# Refining a minibinder against a Leptospira MarR family protein

The target is a *Leptospira* protein of the MarR family, a widespread group of bacterial transcriptional regulators.

Target sequence, which may be one domain of the protein: MKPEYVIHLLSRTRDRIQKHLSEEFLKQGIQDLVPAHGGVLFVLGKEGPLTMSELAKLLDRTNSTVTALLDKMEDYDYIKRSKPYEDERVTSAELTEKGKQTLEKVQRASKATLTKLSQNLEPGEKEEFMRILSKIHSSFDP

The target's site is mostly helical. Its center includes Phe42, Val43, Ser110 and Leu114. A second region runs from Lys57 into the loop carrying Asp60 and Arg61, and a third surrounds Glu127 and Met130. The binder meets this surface with three helices in a chain of 64 residues.

Starting binder sequence: MTPKETLKEYIEFARRFFKNGKGESPAYRKMFQRLVDKALAALDEDGEDSEEVEDVLFFPIYNL

Backbone model:
């Protein structure tokens, strides 16, 4: 197999995994969020309350991307914003009760997606795939 | 390798992968290292299905 076929297959496989995660969201009854919102739910669940700047850093995303995610999530009542101090212009985001319950559904969707990713692999194949992928990854070490 | 050893090797691989990420913020890397440390400890104590192990496995999928 030519090297460019491998890169294309990896890219398409990533896209298929992300599409499947979105389908699992729908199965859990999450109709108004996409996988990127799952990251916001997760980080706020573990580390919140957080400012937009802190959240952007923890997610490794731009401030504009995080603002768009938070705006939609606030509109649908997954998060709420507040000012931790009266004299600050910075607001913090935290999960609502709906947000906390939805995080549990997102985690179930994630587990189902990872199960599907490996369902056709035998245990020896999982180990060999990881070994080979690690060798390929190391080729790009600085 | 046992299933536990395989999972431990995967968690260590994920740590090295993100440790070497040049575009990732220090905050992202620190949070992921904390998740890895918790997952390795939980794997030894509570096994493969613990919430901490799942956190490491699931967190990267949200950033696809």
């Amino acid at each position: 197999m030519k090297p460019e076929y491998v890169i294309h297959l990896l890219s398409r496989t990533r896209d298929r995994i992300q599409k499947h995660l979105s389908e699992e969201f729908l199965k859990q009854g999450i109709q108004d969020l996409v996988p990127a919102h799952g990251g916001v739910l997760f980080v706020l669940g573990k580390e919140g309350p957080l400012t937009m700047s802190e959240l952007a850093k923890l997610l490794d995303r731009t401030n504009s991307t995080v603002t768009a995610l938070l705006d939609k999530m606030e509109d649908y009542d997954y998060i709420k914003r507040s000012k931790p101090y009266e004299d600050e212009r910075v607001t913090s985001a935290e999960l609502t009760e709906k947000g906390k319950q939805t995080l549990e559904k997102v985690q179930r969707a994630s587990k189902a997606t990872l199960t599907k990713l490996s369902q056709n692999l035998e245990p020896g194949e999982k180990e060999e795939f990881m070994r080979i992928l690690s060798k390929i990854h190391s080729s790009f070490d600085p | 390798m046992t299933p536990k050893e395989t999972l431990k090797e995967y968690i260590e691989f994920a740590r090295r992968f993100f440790k070497n990420g040049k575009g990732e913020s220090p905050a992202y890397r620190k949070m992921f290292q904390r998740l890895v440390d918790k997952a390795l400890a939980a794997l030894d104590e509570d096994g493969e299905d613990s919430e901490e192990v799942e956190d490491v496995l699931f967190f990267p999928i949200y950033n696809l």

All structures, and all verdicts on whether binding rises, falls or holds steady, are computed rather than measured. Each mutant is made from and compared with the baseline, the best design so far.

## The third helix and the loop contacts

The first mutant changes binder serine 25 to lysine and leucine 64 to lysine. Ser25 hydrogen-bonds to the backbone of target Lys57 and, through its own backbone, to target Asp60. Leu64 rests on target Ile17 while its backbone bonds to target Arg14 and Gln18.

The pair is expected to hurt and is dropped. No reliable bound structure emerges, so new contacts cannot be assigned. Lysine may be too long to reproduce the serine's bond, or too polar to lie against an isoleucine.

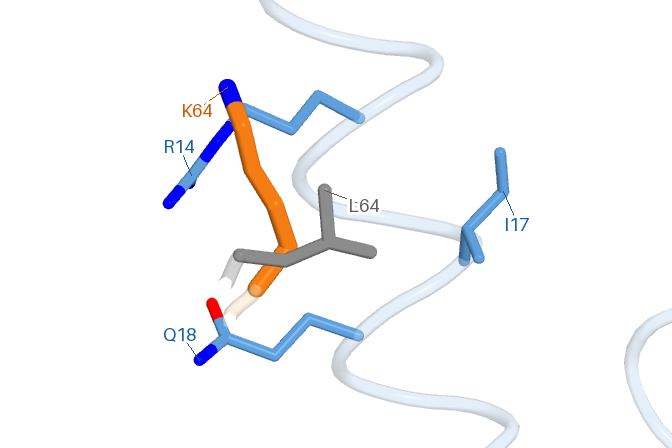
Leucine 64 to lysine, laid onto the earlier pose beside target Arg14, Ile17 and Gln18, with the old side chain gray, the new one orange and target residues blue. These views use one predicted model apiece and draw its polar contacts as dashes; the discussion ignores those that don't recur across predictions.

Next come phenylalanine 58 to valine and isoleucine 61 to leucine, both in the binder's third helix. Phe58 lies against target Ser110, Lys111 and Leu114, and Ile61 against target Leu21, Thr113 and Leu114.

This mutant is a better predicted binder and becomes the baseline. Val58 touches only target Ser110, while Leu61 meets target Ser110 and Leu114. Elsewhere, binder Met31 reaches target Phe42, and binder Tyr62 loses its packing against target Ser110 but gains a backbone hydrogen bond to target Arg61. Less bulk and different branching may let the helix settle more comfortably, although neither replacement can be credited alone.

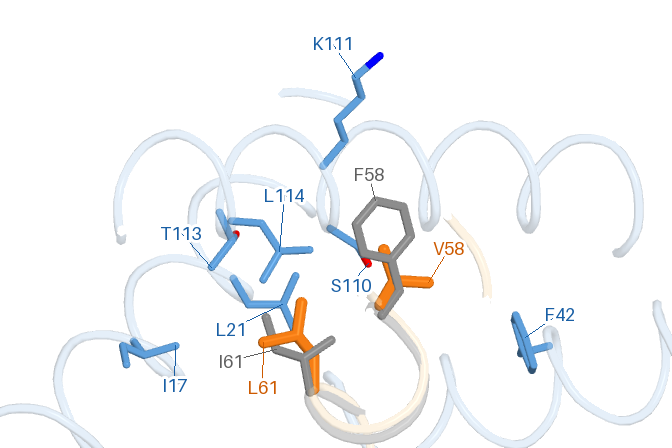
Isoleucine 61 to leucine and phenylalanine 58 to valine, with target Leu21, Ser110, Lys111, Thr113 and Leu114.

In the same helix, aspartate 55 to leucine is paired with asparagine 63 to tryptophan. Asp55 touches target Phe42 and forms a salt bridge with target Lys46. Asn63 hydrogen-bonds to the backbone of target Leu59.

The mutant comes out behind in the prediction and is set aside. Its placement on the target is uncertain, but leucine cannot form a salt bridge, and tryptophan may be hard to accommodate beside the target's loop.

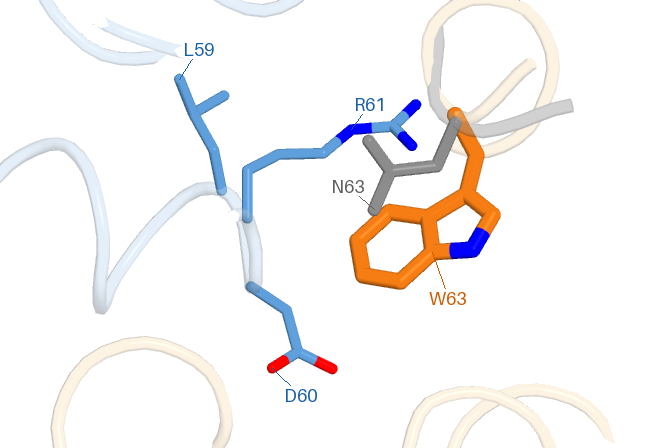
Asparagine 63 to tryptophan, with target Leu59, Asp60 and Arg61.

## The first helix and the edges of the site

Another mutant combines threonine 6 to arginine with glutamate 24 to asparagine. Binder Thr6 hydrogen-bonds to target Glu127, and binder Glu24 lies against target Asp60.

The combination is predicted to be neutral, so the baseline stands. Arg6 only grazes target Glu127, whereas Asn24 gains a hydrogen bond to target Asp60. The backbone bond of binder Leu64 also shifts from target Gln18 to Arg14. The polar gains and losses plausibly cancel.

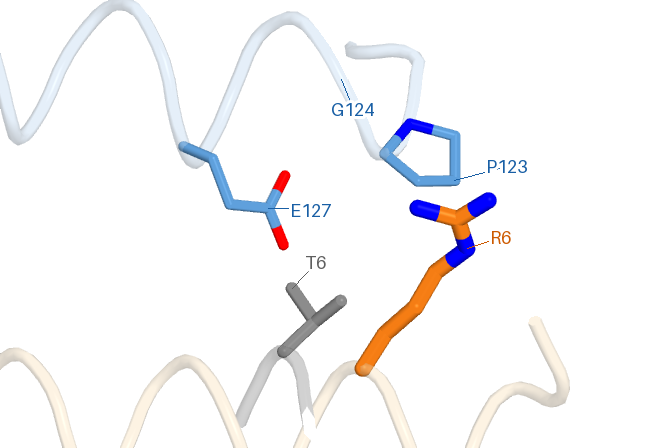
Threonine 6 to arginine, with target Pro123, Gly124 and Glu127.

Tyrosine 10 to lysine is then tried with leucine 64 to tyrosine. Binder Tyr10 contacts target Met130 and bonds to the backbone of target Lys126. Binder Leu64 contacts target Ile17 and, through its backbone, Gln18.

The result is a poorer predicted binder, which is not kept. Without a dependable model of the complex, the cause is open. Possibilities include lost aromatic packing on the methionine and a poor fit for the larger terminal residue.

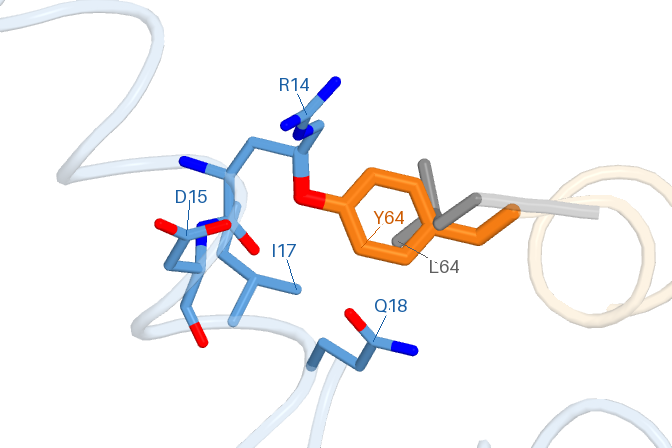
Leucine 64 to tyrosine, with target Arg14, Asp15, Ile17 and Gln18.

Two replacements in the binder's first helix follow: threonine 6 to asparagine and phenylalanine 17 to histidine. Thr6 bonds to target Glu127, and Phe17 leans on target His137.

Predicted binding is essentially unchanged, and neither is adopted. Asn6 preserves the hydrogen bond, as a small polar side chain can. His17 only brushes target Ser138, while binder Leu64 gains a backbone bond to target Arg14. The phenylalanine's contact may contribute little, or its loss may be offset.

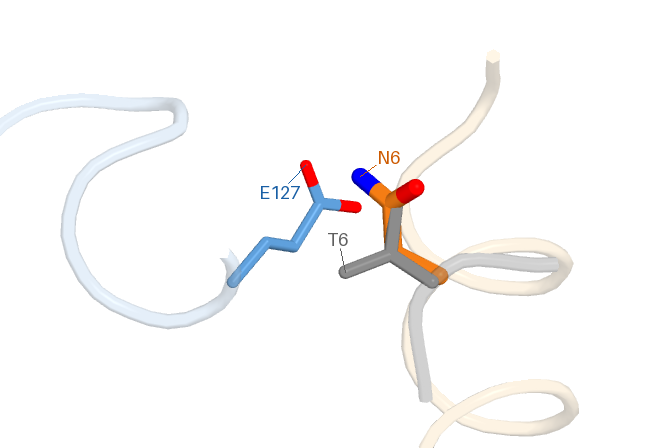
Threonine 6 to asparagine, with target Glu127.

## The central aromatic contacts

Leucine 61 to tyrosine and tyrosine 62 to histidine alter adjacent binder positions. Leu61 meets target Ser110 and Leu114. Tyr62 covers target Gly38, Gly39, Phe42 and Val106 and hydrogen-bonds to target Ser110.

These replacements are predicted to be deleterious and are discarded. The model cannot place this mutant reliably. Glycines leave room on a helix surface for a large ring, which histidine may fill poorly, and tyrosine may crowd a position that accepts leucine or isoleucine.

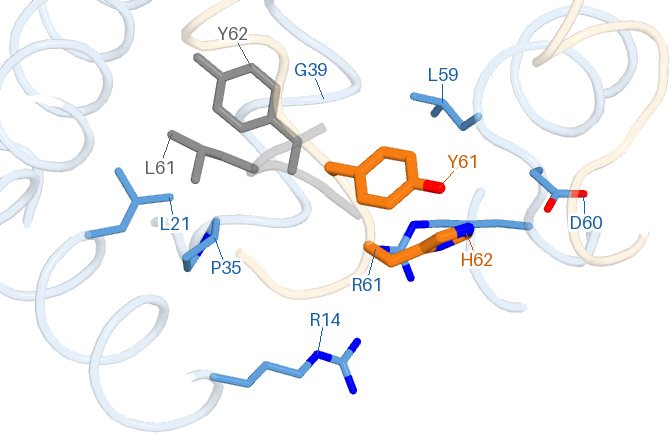
Tyrosine 62 to histidine and leucine 61 to tyrosine, laid onto the earlier pose, with target Arg14, Leu21, Pro35, Gly39 and Leu59 through Arg61.

The next mutant joins tyrosine 28 to tryptophan with aspartate 55 to leucine. Binder Tyr28 lies along target Leu58, Leu59 and Asp60, while binder Asp55 touches target Phe42 and pairs with target Lys46.

It falls far behind the baseline in the prediction, with no trustworthy bound arrangement. Both mutants containing Leu55 fare poorly, consistent with a useful salt bridge, though neither isolates it. The larger loss here might reflect crowding by Trp28.

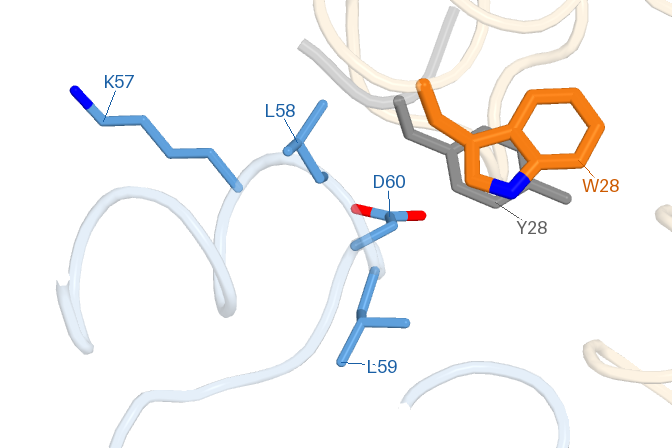
Tyrosine 28 to tryptophan, with target Lys57, Leu58, Leu59 and Asp60.

Valine 58 to isoleucine is combined with phenylalanine 59 to histidine. Binder Val58 touches target Ser110, and binder Phe59 sits against target Phe42 and Val43.

The change is expected to hurt, leaving the baseline in place. The new contacts are uncertain. Polar histidine is probably less suited to two hydrophobic partners, but the added bulk at position 58 could also matter.

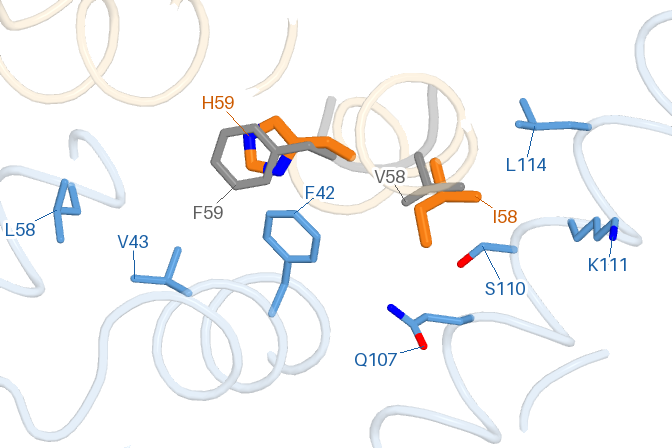
Valine 58 to isoleucine and phenylalanine 59 to histidine, with target Phe42, Val43, Ser110 and Leu114.

## The target's Met130 helix, Asp60 loop and Phe42 patch

Threonine 6 to arginine returns, now with phenylalanine 13 to leucine. In the baseline, Thr6 bonds to target Glu127 and Phe13 contacts target Met130.

This mutant comes out far ahead in the prediction, and both replacements are carried forward. Arg6 lies against target Pro123, and Leu13 meets target Glu127 and Met130. Binder Glu9 now touches target Glu127 and forms a salt bridge with target Arg131. Binder Phe17 reaches target Met130, although binder Phe59 loses target Val43.

The smaller leucine may allow the first helix to seat more closely. Arg6 appeared earlier in a neutral pair, which points toward Leu13 or the combination without separating them.

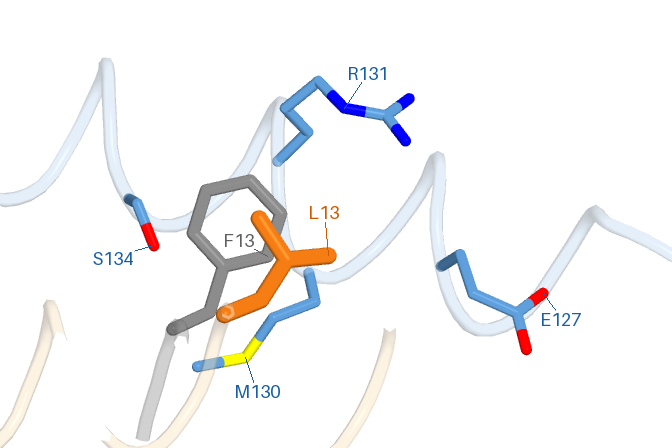
Phenylalanine 13 to leucine, with target Glu127, Met130, Arg131 and Ser134.

On this baseline, tyrosine 28 to phenylalanine accompanies asparagine 63 to arginine. Tyr28 spans target Leu58, Leu59 and Asp60, and Asn63 bonds to the backbone of target Leu59.

The mutant is a poorer predicted binder and is dropped. Arg63 keeps the backbone bond and adds a salt bridge with target Asp60, but Phe28 retains only target Leu58. Removing the tyrosine hydroxyl may cost more than the new charge pair supplies.

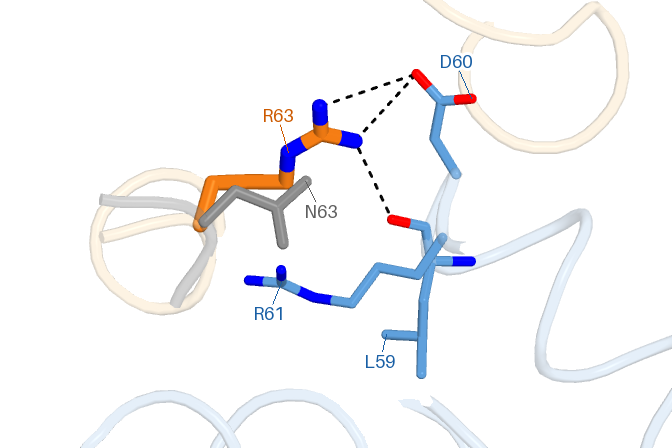
Asparagine 63 to arginine, with target Leu59, Asp60 and Arg61.

The following pair is glutamate 24 to isoleucine and phenylalanine 59 to tryptophan. Binder Glu24 sits near the like-charged target Asp60, and binder Phe59 contacts target Phe42.

Together they are predicted to be deleterious, and neither is kept. Ile24 scarcely reaches target Asp60. Trp59 spreads over target Phe42, Val43 and Leu59, yet binder Met31 and Asp55 lose packing against target Lys46, and binder Asn63 loses its bond to the target backbone. The larger ring may gain its contacts by displacing its neighbors.

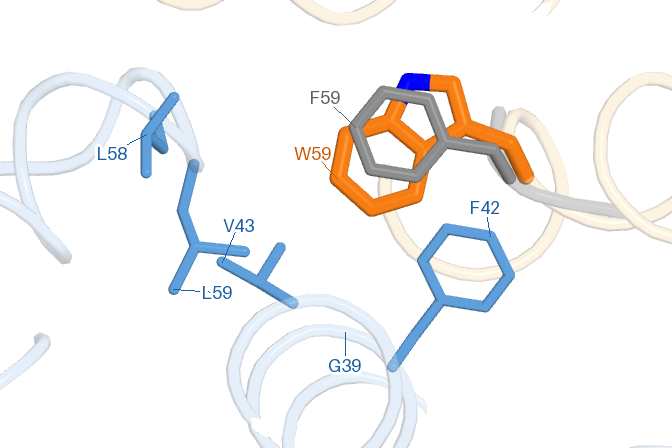
Phenylalanine 59 to tryptophan, with target Gly39, Phe42, Val43, Leu58 and Leu59.

Leucine 13 to tryptophan is tested alongside asparagine 63 to glutamate. Binder Leu13 touches target Glu127 and Met130, while binder Asn63 bonds to the backbone of target Leu59.

This pair is expected to hurt greatly and is rejected. Trp13 keeps target Met130 and bonds to target Ser134. Binder Arg6 leaves target Pro123 to pair with target Glu127, and binder Glu9 loses its salt bridge to target Arg131. Glu63 only skims target Arg14 and Arg61. Bulk at position 13 may unseat the first helix, while Glu63 forfeits a hydrogen bond and may be repelled by target Asp60.

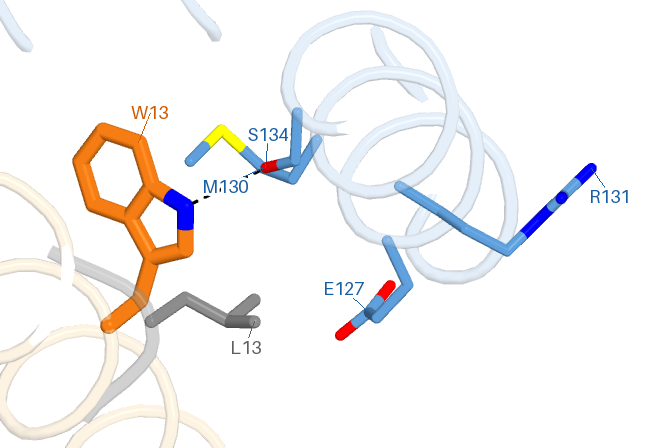
Leucine 13 to tryptophan, with target Glu127, Met130, Arg131 and Ser134.

Glutamate 24 to isoleucine is next paired with methionine 31 to lysine. Binder Glu24 is close to target Asp60, and binder Met31 contacts target Phe42, Val43, Lys46 and Leu58.

The mutant comes out about level in the prediction, so the baseline stays. Ile24 again makes little contact. Lys31 exchanges the methionine's packing for a salt bridge with target Glu47. Binder Phe59 regains target Val43, while binder Asp55 loses packing against target Lys46. The trade appears even, and it suggests that Trp59 was the more costly member of the earlier Ile24 pair.

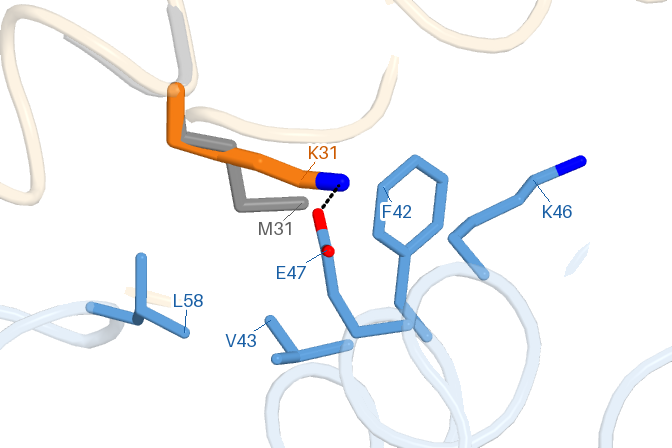
Methionine 31 to lysine, with target Phe42, Val43, Lys46, Glu47 and Leu58.

Another mutant carries glutamate 54 to threonine and asparagine 63 to arginine. Binder Glu54 rests against target Lys111, and binder Asn63 bonds to the backbone of target Leu59.

The combination is expected to help and becomes the baseline. Thr54 hardly contacts target Lys111. Arg63 forms a salt bridge with target Asp60 and bonds to its backbone, despite the nearby positive charge of target Arg61. Binder Ser25 also gains packing against that aspartate, while binder Asp55 loses packing against target Lys46 and binder Leu64 loses a bond to target Arg14. A closer hold on the loop is a plausible explanation, but Arg63 also appeared in a poorer mutant, so its partner replacement evidently matters.

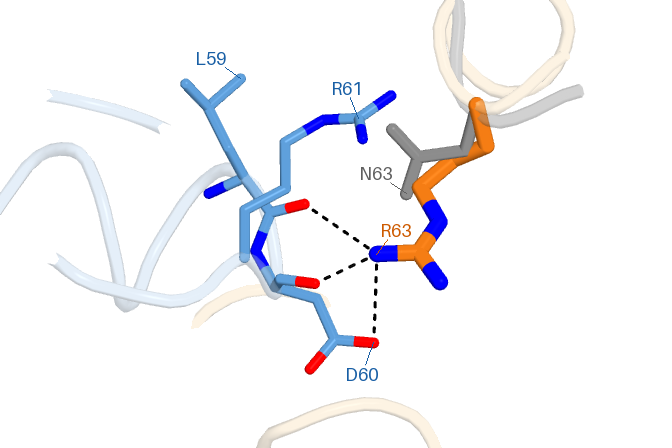
Asparagine 63 to arginine, beside target Leu59, Asp60 and Arg61.

Tyrosine 10 to methionine is then combined with arginine 63 to tyrosine. Binder Tyr10 lies across target Lys126, Glu127 and Met130, and binder Arg63 pairs with target Asp60.

This is a far poorer predicted binder and is not retained. Met10 touches only target Lys126, and binder Glu9 again loses its salt bridge. Tyr63 contacts target Leu59 and Arg61 and bonds to the former's backbone, but offers no charge to the aspartate. New packing elsewhere, including binder Tyr62 against target Pro35, apparently cannot compensate for losses in two regions.

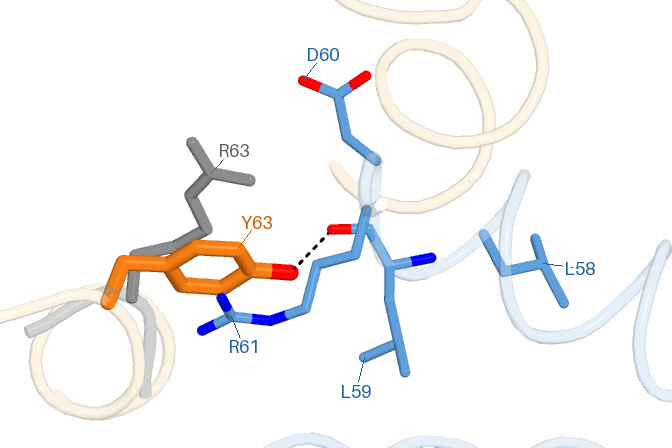
Arginine 63 to tyrosine, with target Leu58, Leu59, Asp60 and Arg61.

## The whole interface

The best design carries threonine 6 to arginine, phenylalanine 13 to leucine, glutamate 54 to threonine, phenylalanine 58 to valine, isoleucine 61 to leucine and asparagine 63 to arginine. It is a far better predicted binder than the starting design, and its interface is modelled with confidence.

Final binder sequence: MTPKERLKEYIELARRFFKNGKGESPAYRKMFQRLVDKALAALDEDGEDSEEVTDVLVFPLYRL

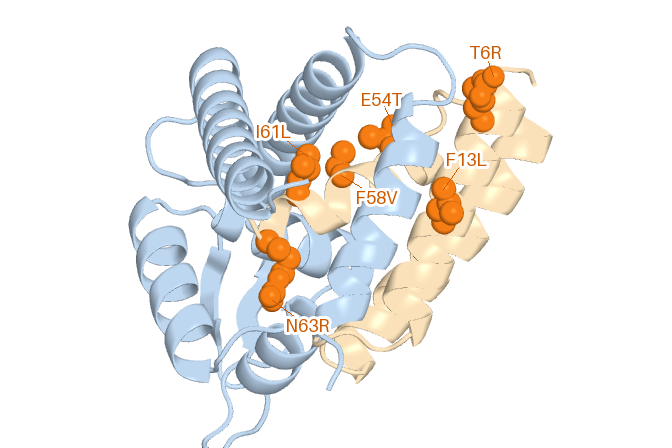
The final complex, with the target pale blue, the binder pale orange and side chains that differ from the start as orange spheres.

Because the replacements come in pairs, preferences at single positions remain inferences. At the center, the predictions favor keeping binder Tyr62 over target Gly38 and Gly39, and binder Phe59 against target Phe42. Modest aliphatic side chains, Val58 and Leu61, suit the surface around target Ser110 and Leu114. Along the target's Met130 helix, the favored arrangement has binder Tyr10 and Leu13 providing packing, with binder Glu9 reaching target Arg131.

Around these patches, the predictions favor complementary polar groups: binder Asp55 opposite target Lys46, and binder Ser25, Tyr28 and Arg63 around target Asp60. Binder positions 6, 17, 24 and 31 appear more tolerant. Mutants are disfavored when they put tryptophan at binder position 13, 28, 59 or 63, substitute histidine for the central aromatic residues, or remove Tyr10, Tyr28 or Asp55. In these models, the target favors side chains that fit while leaving their neighbors' contacts in place.